User: How can a nanobody hold on to a surface where acidic side chains, which are costly to take out of water, lie among hydrophobic ones? The target is the glycine cleavage system H protein.

Target sequence: MARVNLFFSKDHEWLRVEGDIAVVGITDYAQHELGDVVYVDLPPVGKELKKGDSGANIESVKAVSDVYAPVSGKIVEVNQNLSNTPVLINQEPFAAGWIFKISMTQTSELQELMDEKKYDEYLKGIAGE

Starting nanobody: QVQLVESGGGLVQAGGSLRLSCAASGSIISGNAMGWYRQAPGKERELVAAITPRDITLYADSVKGRFTISRDNAKNTVYLQMNSLKPEDTAVYYCNFYLDRGGRGIGLYNEYWGKGTPVTVSS

Computed backbone of the complex, before any changes:
């Protein structure tokens, strides 16, 4: 079953397009590598980001990591459930574990992201070294 | 070169308490998440507790309410206070941390593990 509106960055963010809104989270690969998430520093609604800017910050049992904006735009919603239940990122990374939503200002930037097949190939390449 | 040395393990009866210590060389505890893992014979190593630089703690469900992780940055030491011990807590306990290299590039974490301290809880 193909997920035609789903894109991936090399930094292991996923992005799901819903009209001019992008829903952003981290991939199943990324949440496994990070380990259990214990804290999420969510961005304020209204914050403007350029592609590659830090949008959110995650603390896990292993590390503190940024979640980068895969596309430029304005934060329009954040997942407040992560304030009380950050492990949703581990349990449902593509569903309840979404982190923030961006109203995209440069939709052409989607062309620079990977689809699911390319991302799976990318993962195999970094695992193989 | 970073080294982790665990101490405080031993034999204890069920219901008893132990305090494990993990002394680290260098000033690494204040800037890194630190963890306690355990491995029982024939089982995989599992996370017991972790503490982050912001002092956010996480516990395995099996130890919540009984175990407490803490740290003393001045002594460069992480502690695991284990209360109400059960025979199923019997394992070798390991202190660890991962060295974070930024936030990009999965696999940039170096793993550092102590040699472990055995804990035996008799019934």
């Amino acid at each position: 079953m193909a997920r035609v509106n789903l894109f991936f960055s090399k930094d292991h963010e996923w992005l799901r397009v819903e009209g001019d809104i992008a829903v952003v989270g981290i991939t199943d690969y990324a949440q496994h590598e990070l380990g259990d998430v214990v804290y999420v520093d969510l961005p304020p609604v209204g914050k403007e980001l350029k592609k590659g800017d830090s949008g959110a910050n995650i603390e896990s049992v292993k590390a503190v990591s940024d979640v980068y904006a895969p596309v430029s735009g304005k934060i329009v919603e954040v997942n407040q459930n992560l304030s009380n239940t950050p492990v949703l990122i581990n349990q449902e990374p593509f569903a309840a574990g979404w982190i923030f939503k961006i109203s995209m200002t440069q939709t052409s930037e989607l062309q620079e992201l990977m689809d699911e097949k390319k991302y799976d190939e990318y993962l195999k390449g970094i695992a193989g070294e | 070169q970073v080294q982790l040395v665990e101490s405080g393990g031993g034999l204890v009866q069920a219901g008893g308490s132990l305090r494990l210590s993990c002394a680290a060389s260098g000033s690494i505890i204040s800037g890194n998440a630190m963890g306690w893992y355990r491995q029982a014979p024939g089982k995989e190593r599992e996370l017991v507790a972790a503490i982050t630089p912001r002092d956010i703690t996480l516990y395995a469900d099996s130890v919540k309410g009984r175990f407490t992780i803490s740290r003393d940055n001045a002594k460069n030491t992480v502690y695991l206070q284990m209360n109400s011990l059960k025979p199923e807590d019997t394992a070798v306990y390991y202190c660890n941390f991962y060295l974070d290299r930024g936030g990009r590039g999965i696999g940039l974490y170096n793993e550092y593990w102590g040699k472990g301290t055995p804990v035996t809880v008799s019934s």

Reply: It has to cover nonpolar patches while giving buried charges a partner. Here the binder's CDR2 loop lies against the target's V38, Y39, E59 and V61, while CDR3 reaches D11, E33, K62, A63 and Y68. Numbering is sequential along each chain, not by an antibody scheme. All structures and binding effects here are computed, not measured.

User: Does G to A at binder position 103 bring about stronger binding than the parent sequence, the best so far?

Reply: No, predicted binding matches the parent sequence. This CDR3 position makes no lasting contact with the target as either glycine or alanine.

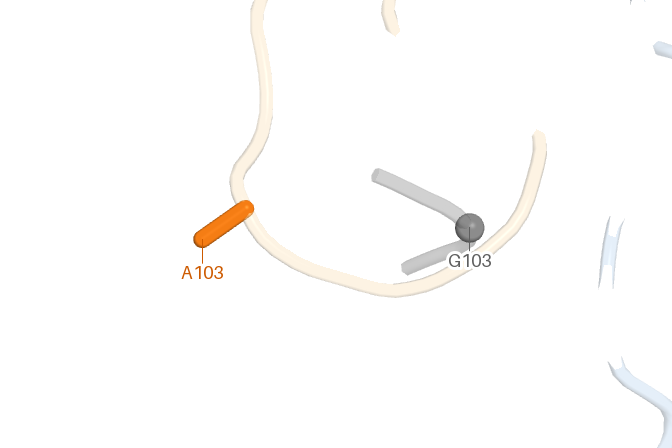
G to A at position 103, old binder overlaid on the new pose, with the old residue gray, the new orange and no target residue (blue elsewhere) near enough to draw. These views use one predicted model apiece and draw its polar contacts as dashes; some don't hold up in repeat predictions, and the text doesn't count them.

User: Would G to R at position 103 strengthen the grip?

Reply: No, modelled binding stays roughly where it was. Even the long, charged arginine finds no steady partner.

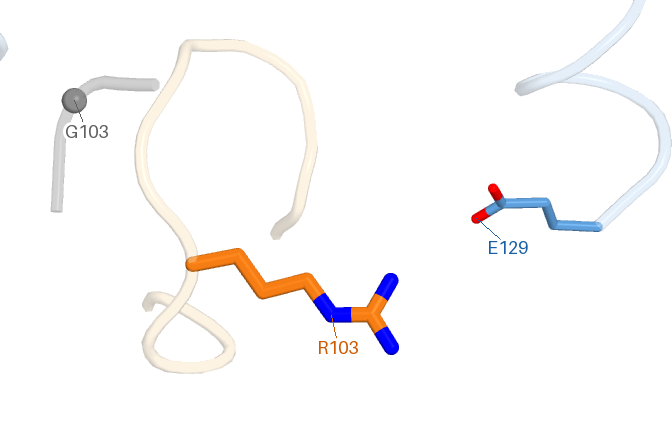
G to R at position 103, old binder overlaid on the new pose, with target E129.

User: How does the design with Y to E at position 98 fare?

Reply: It is predicted to fare worse. This CDR3 tyrosine rests against target K62, whereas the glutamate design has no reliable pose. An opposite charge seems a poor substitute for a ring lying along the lysine's hydrocarbon stem.

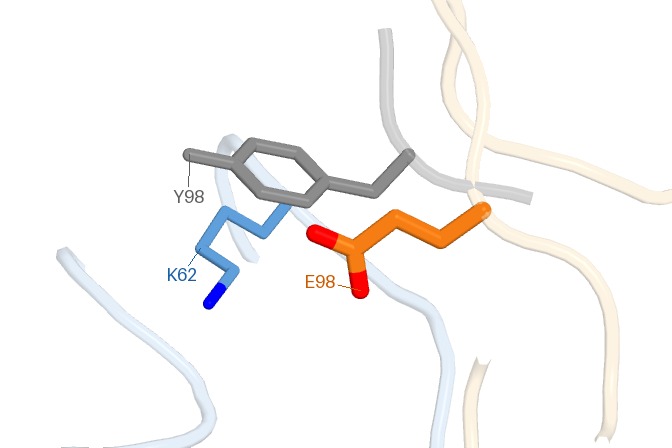
Y to E at position 98, with target K62.

User: Does Y to F at position 98 weaken or strengthen the association?

Reply: Neither, in the prediction. Phenylalanine keeps the contact with target K62, which binder A33 now meets too, so the hydroxyl looks dispensable.

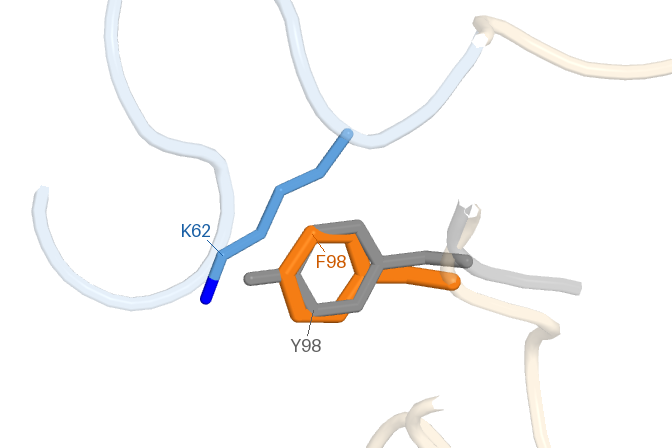
Y to F at position 98, with target K62.

User: Does T to H at position 52 give stronger binding?

Reply: No, predicted binding weakens. This CDR2 threonine sits against target E59 and hydrogen-bonds to it. Histidine yields no dependable pose, perhaps because its ring is too bulky to make the same bond.

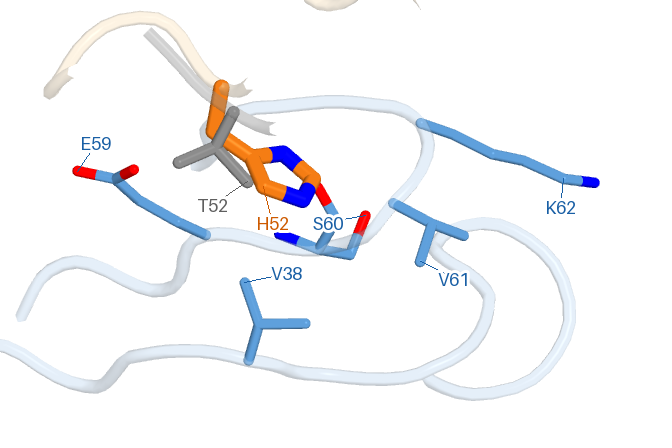
T to H at position 52, with target V38, E59, S60, V61 and K62.

User: Would T to V at position 52 tighten the hold?

Reply: No, it is expected to loosen it, and the pose is uncertain. Valine has nearly threonine's shape but no hydroxyl, which suggests that the hydrogen bond to target E59 matters.

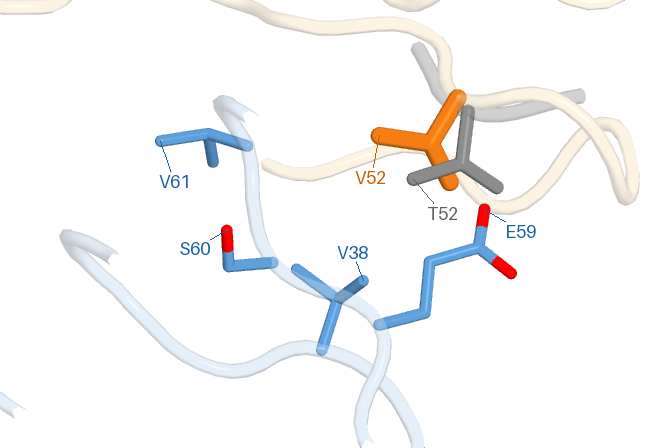
T to V at position 52, with target V38, E59, S60 and V61.

User: How does R to F at position 104 compare with the parent sequence?

Reply: It fares about equally in the model. This CDR3 arginine forms a salt bridge with target D11 and leans on Y68. Phenylalanine only grazes target K10, D11 and H12, and binder I106 leaves target E33. The contacts do not explain why these losses cost so little.

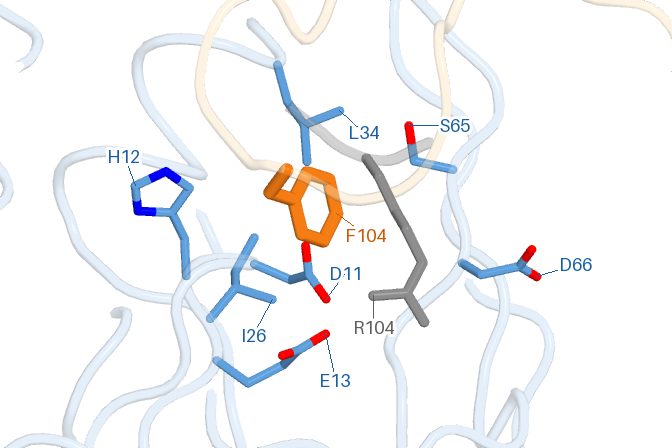
R to F at position 104, with target D11, H12, E13, I26, L34, S65 and D66.

User: Does R to H at position 104 weaken or strengthen the association?

Reply: It is predicted to do neither. Histidine gives up the salt bridge and just brushes target K10 and D11. Binder I106 trades target E33 for I26, and binder L58 loses target D36.

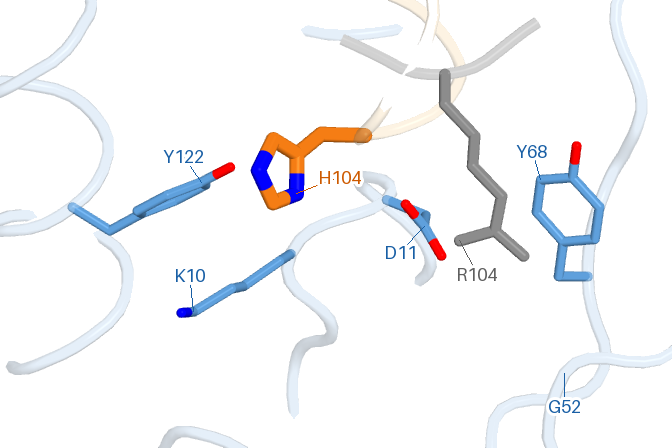
R to H at position 104, with target K10, D11, G52, Y68 and Y122.

User: Does A to D at position 33 bring about stronger binding?

Reply: No, computed binding weakens. This CDR1 alanine lightly touches target S60, V61 and K62, while aspartate leaves no trustworthy pose. There may be too little room or water for a carboxylate here.

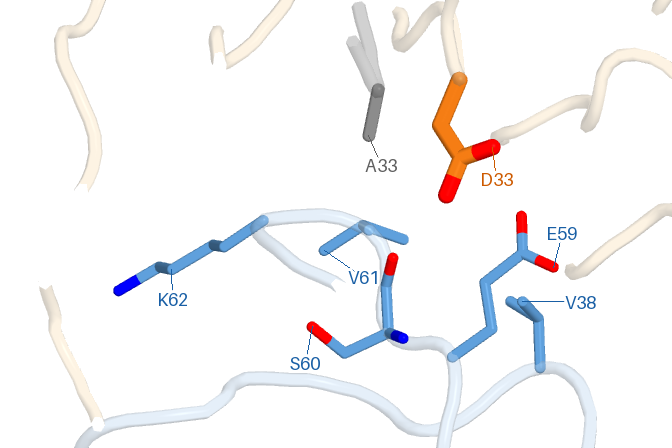
A to D at position 33, with target V38, E59, S60, V61 and K62.

User: Would I to W at position 56 strengthen the grip?

Reply: No, predicted binding is about unchanged. This CDR2 isoleucine covers target V38 and Y39, and tryptophan keeps only Y39. Binder T52 picks up target V38, but binder R54 loses target Y39 and binder L58 loses target V61. The bulk seems merely to redistribute contacts.

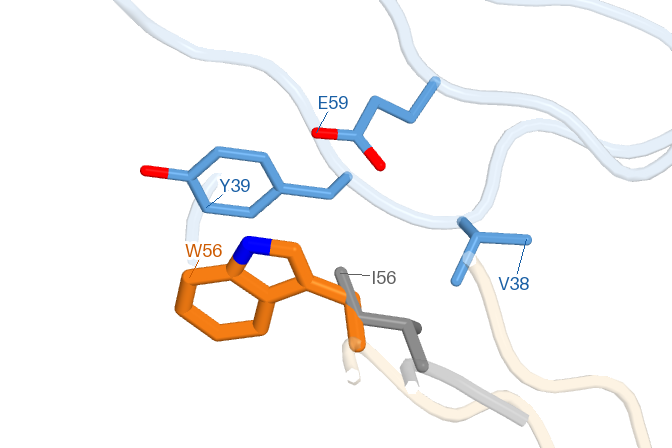
I to W at position 56, with target V38, Y39 and E59.

User: How does R to K at position 54 fare?

Reply: It fares worse in the prediction. This CDR2 arginine lies against target Y39 and forms a salt bridge with E59. Lysine keeps the charge yet gives no reliable pose, so arginine's flat, hydrogen-bonding guanidinium group may be what counts.

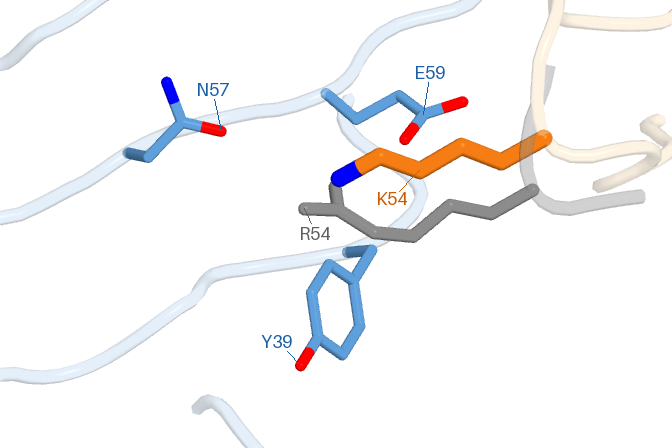
R to K at position 54, with target Y39, N57 and E59.

User: Does A to L at position 33 weaken or strengthen the association?

Reply: It weakens the modelled association. Alanine's light contact with target S60 to K62 gives way to an uncertain pose. Since a charged and a hydrophobic replacement both lose, space is the likely limit.

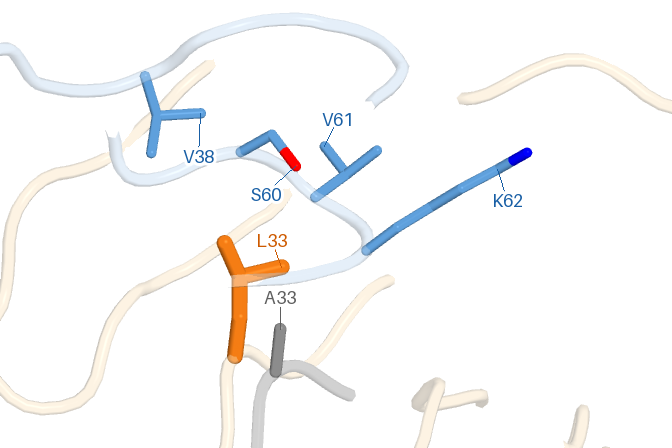
A to L at position 33, with target V38, S60, V61 and K62.

User: Does R to M at position 104 give stronger binding?

Reply: No, predicted binding is level with the parent sequence. Methionine skims target K10 and D11, while binder L58 and I106 lose target D36 and E33, respectively. The salt bridge again appears expendable, perhaps because it is exposed to water.

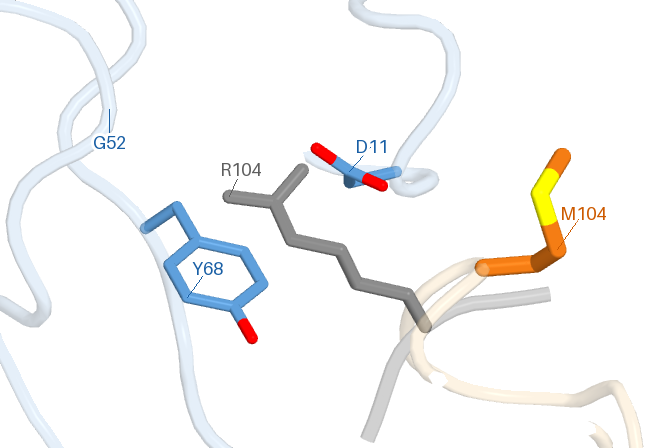
R to M at position 104, with target D11, G52 and Y68.

User: Would Y to W at position 109 strengthen the grip?

Reply: Yes, the predicted gain is large, and this design becomes the parent sequence. The CDR3 tyrosine rests only on target A63, whereas tryptophan spans E33, L34, K62 and A63. Its broader ring probably fills nonpolar space between the target's helix and strand. Binder A33, T52 and P53 also gain contact with target K62, V38 and E59, respectively, although binder R54 loses target Y39 and its salt bridge to E59.

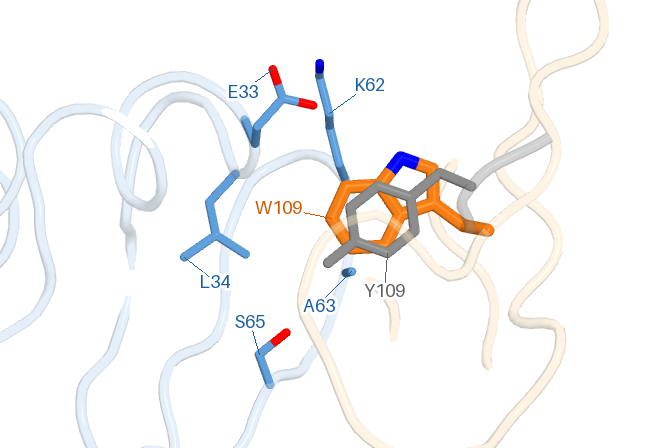
Y to W at position 109, with target E33, L34, K62, A63 and S65.

User: How does I to R at position 56 fare against this parent sequence?

Reply: It is predicted to fare better, and is carried forward with W109. Isoleucine touches target V38 and Y39, while arginine keeps Y39 and forms a salt bridge with E59. It plausibly supplies the charge partner that binder R54 no longer provides. This comes despite lost contacts between binder P53 and target E59 and between binder R104 and target D11, and a lost backbone hydrogen bond linking binder R54 to target E59.

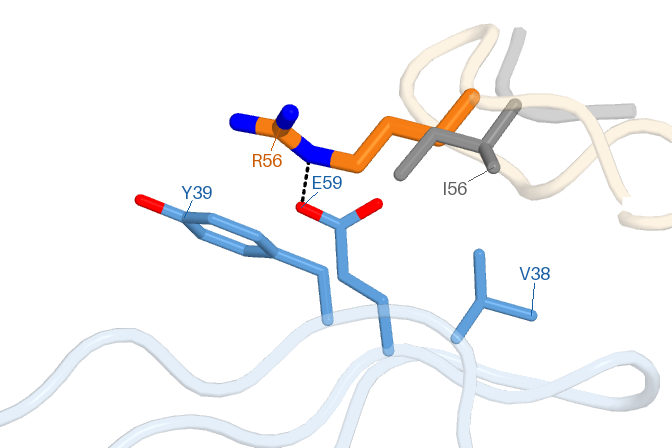
I to R at position 56, with target V38, Y39 and E59.

User: Does Y to L at position 98 weaken or strengthen the association?

Reply: It greatly weakens the predicted association. Leucine still touches target K62. Binder T52 loses target V38, but binder L58 gains target V61 and the backbone bond between binder R54 and target E59 returns, so the contacts hardly explain the drop. Given phenylalanine's earlier result, the lysine may favor an aromatic face.

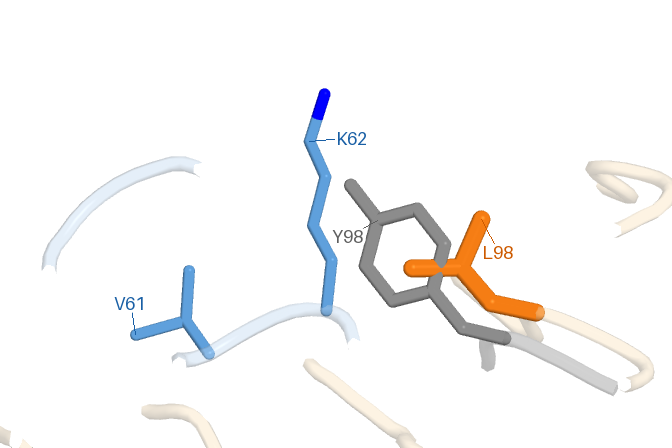
Y to L at position 98, with target V61 and K62.

User: Does T to D at position 52 bring about stronger binding?

Reply: No, computed binding is far weaker. Threonine fits against target V38 and hydrogen-bonds to E59, while aspartate gives no dependable pose. It probably repels the glutamate instead of donating a hydrogen bond.

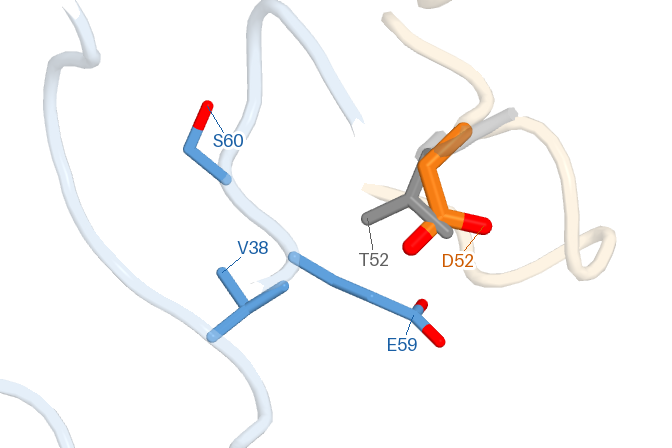
T to D at position 52, with target V38, E59 and S60.

User: Which design is best overall, and what does this target want?

Reply: The best combines Y to W at position 109 with I to R at position 56. It is predicted to bind far better than the starting nanobody, with moderate confidence in the modelled interface.

Final sequence: QVQLVESGGGLVQAGGSLRLSCAASGSIISGNAMGWYRQAPGKERELVAAITPRDRTLYADSVKGRFTISRDNAKNTVYLQMNSLKPEDTAVYYCNFYLDRGGRGIGLWNEYWGKGTPVTVSS

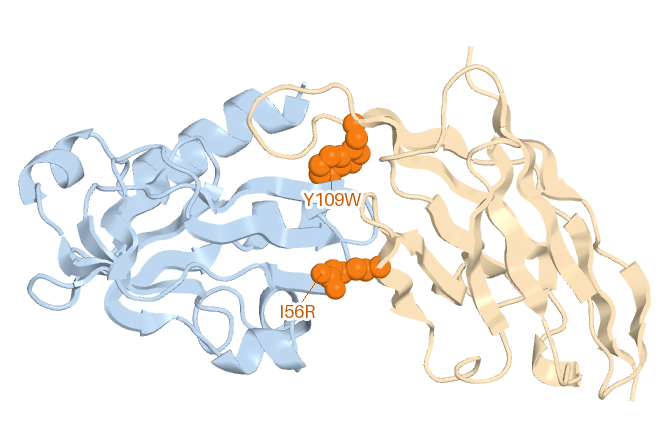
The final complex, target pale blue and binder pale orange, with the side chains changed from the start as orange spheres.

The predictions favor aromatic rings around target K62: tryptophan at binder position 109, also covering target E33, L34 and A63, and tyrosine or phenylalanine at binder position 98. Around target E59, they favor a small hydrogen-bond donor, threonine, at binder position 52, and arginines at 54 and 56, the latter providing the salt bridge. Binder position 33 does best as a small alanine, while 103 and 104 tolerate every replacement tried without gaining from any.

In the binder, the predictions argue against acids at 33, 52 and 98, extra bulk at 33, histidine or valine at 52, lysine at 54 and leucine at 98.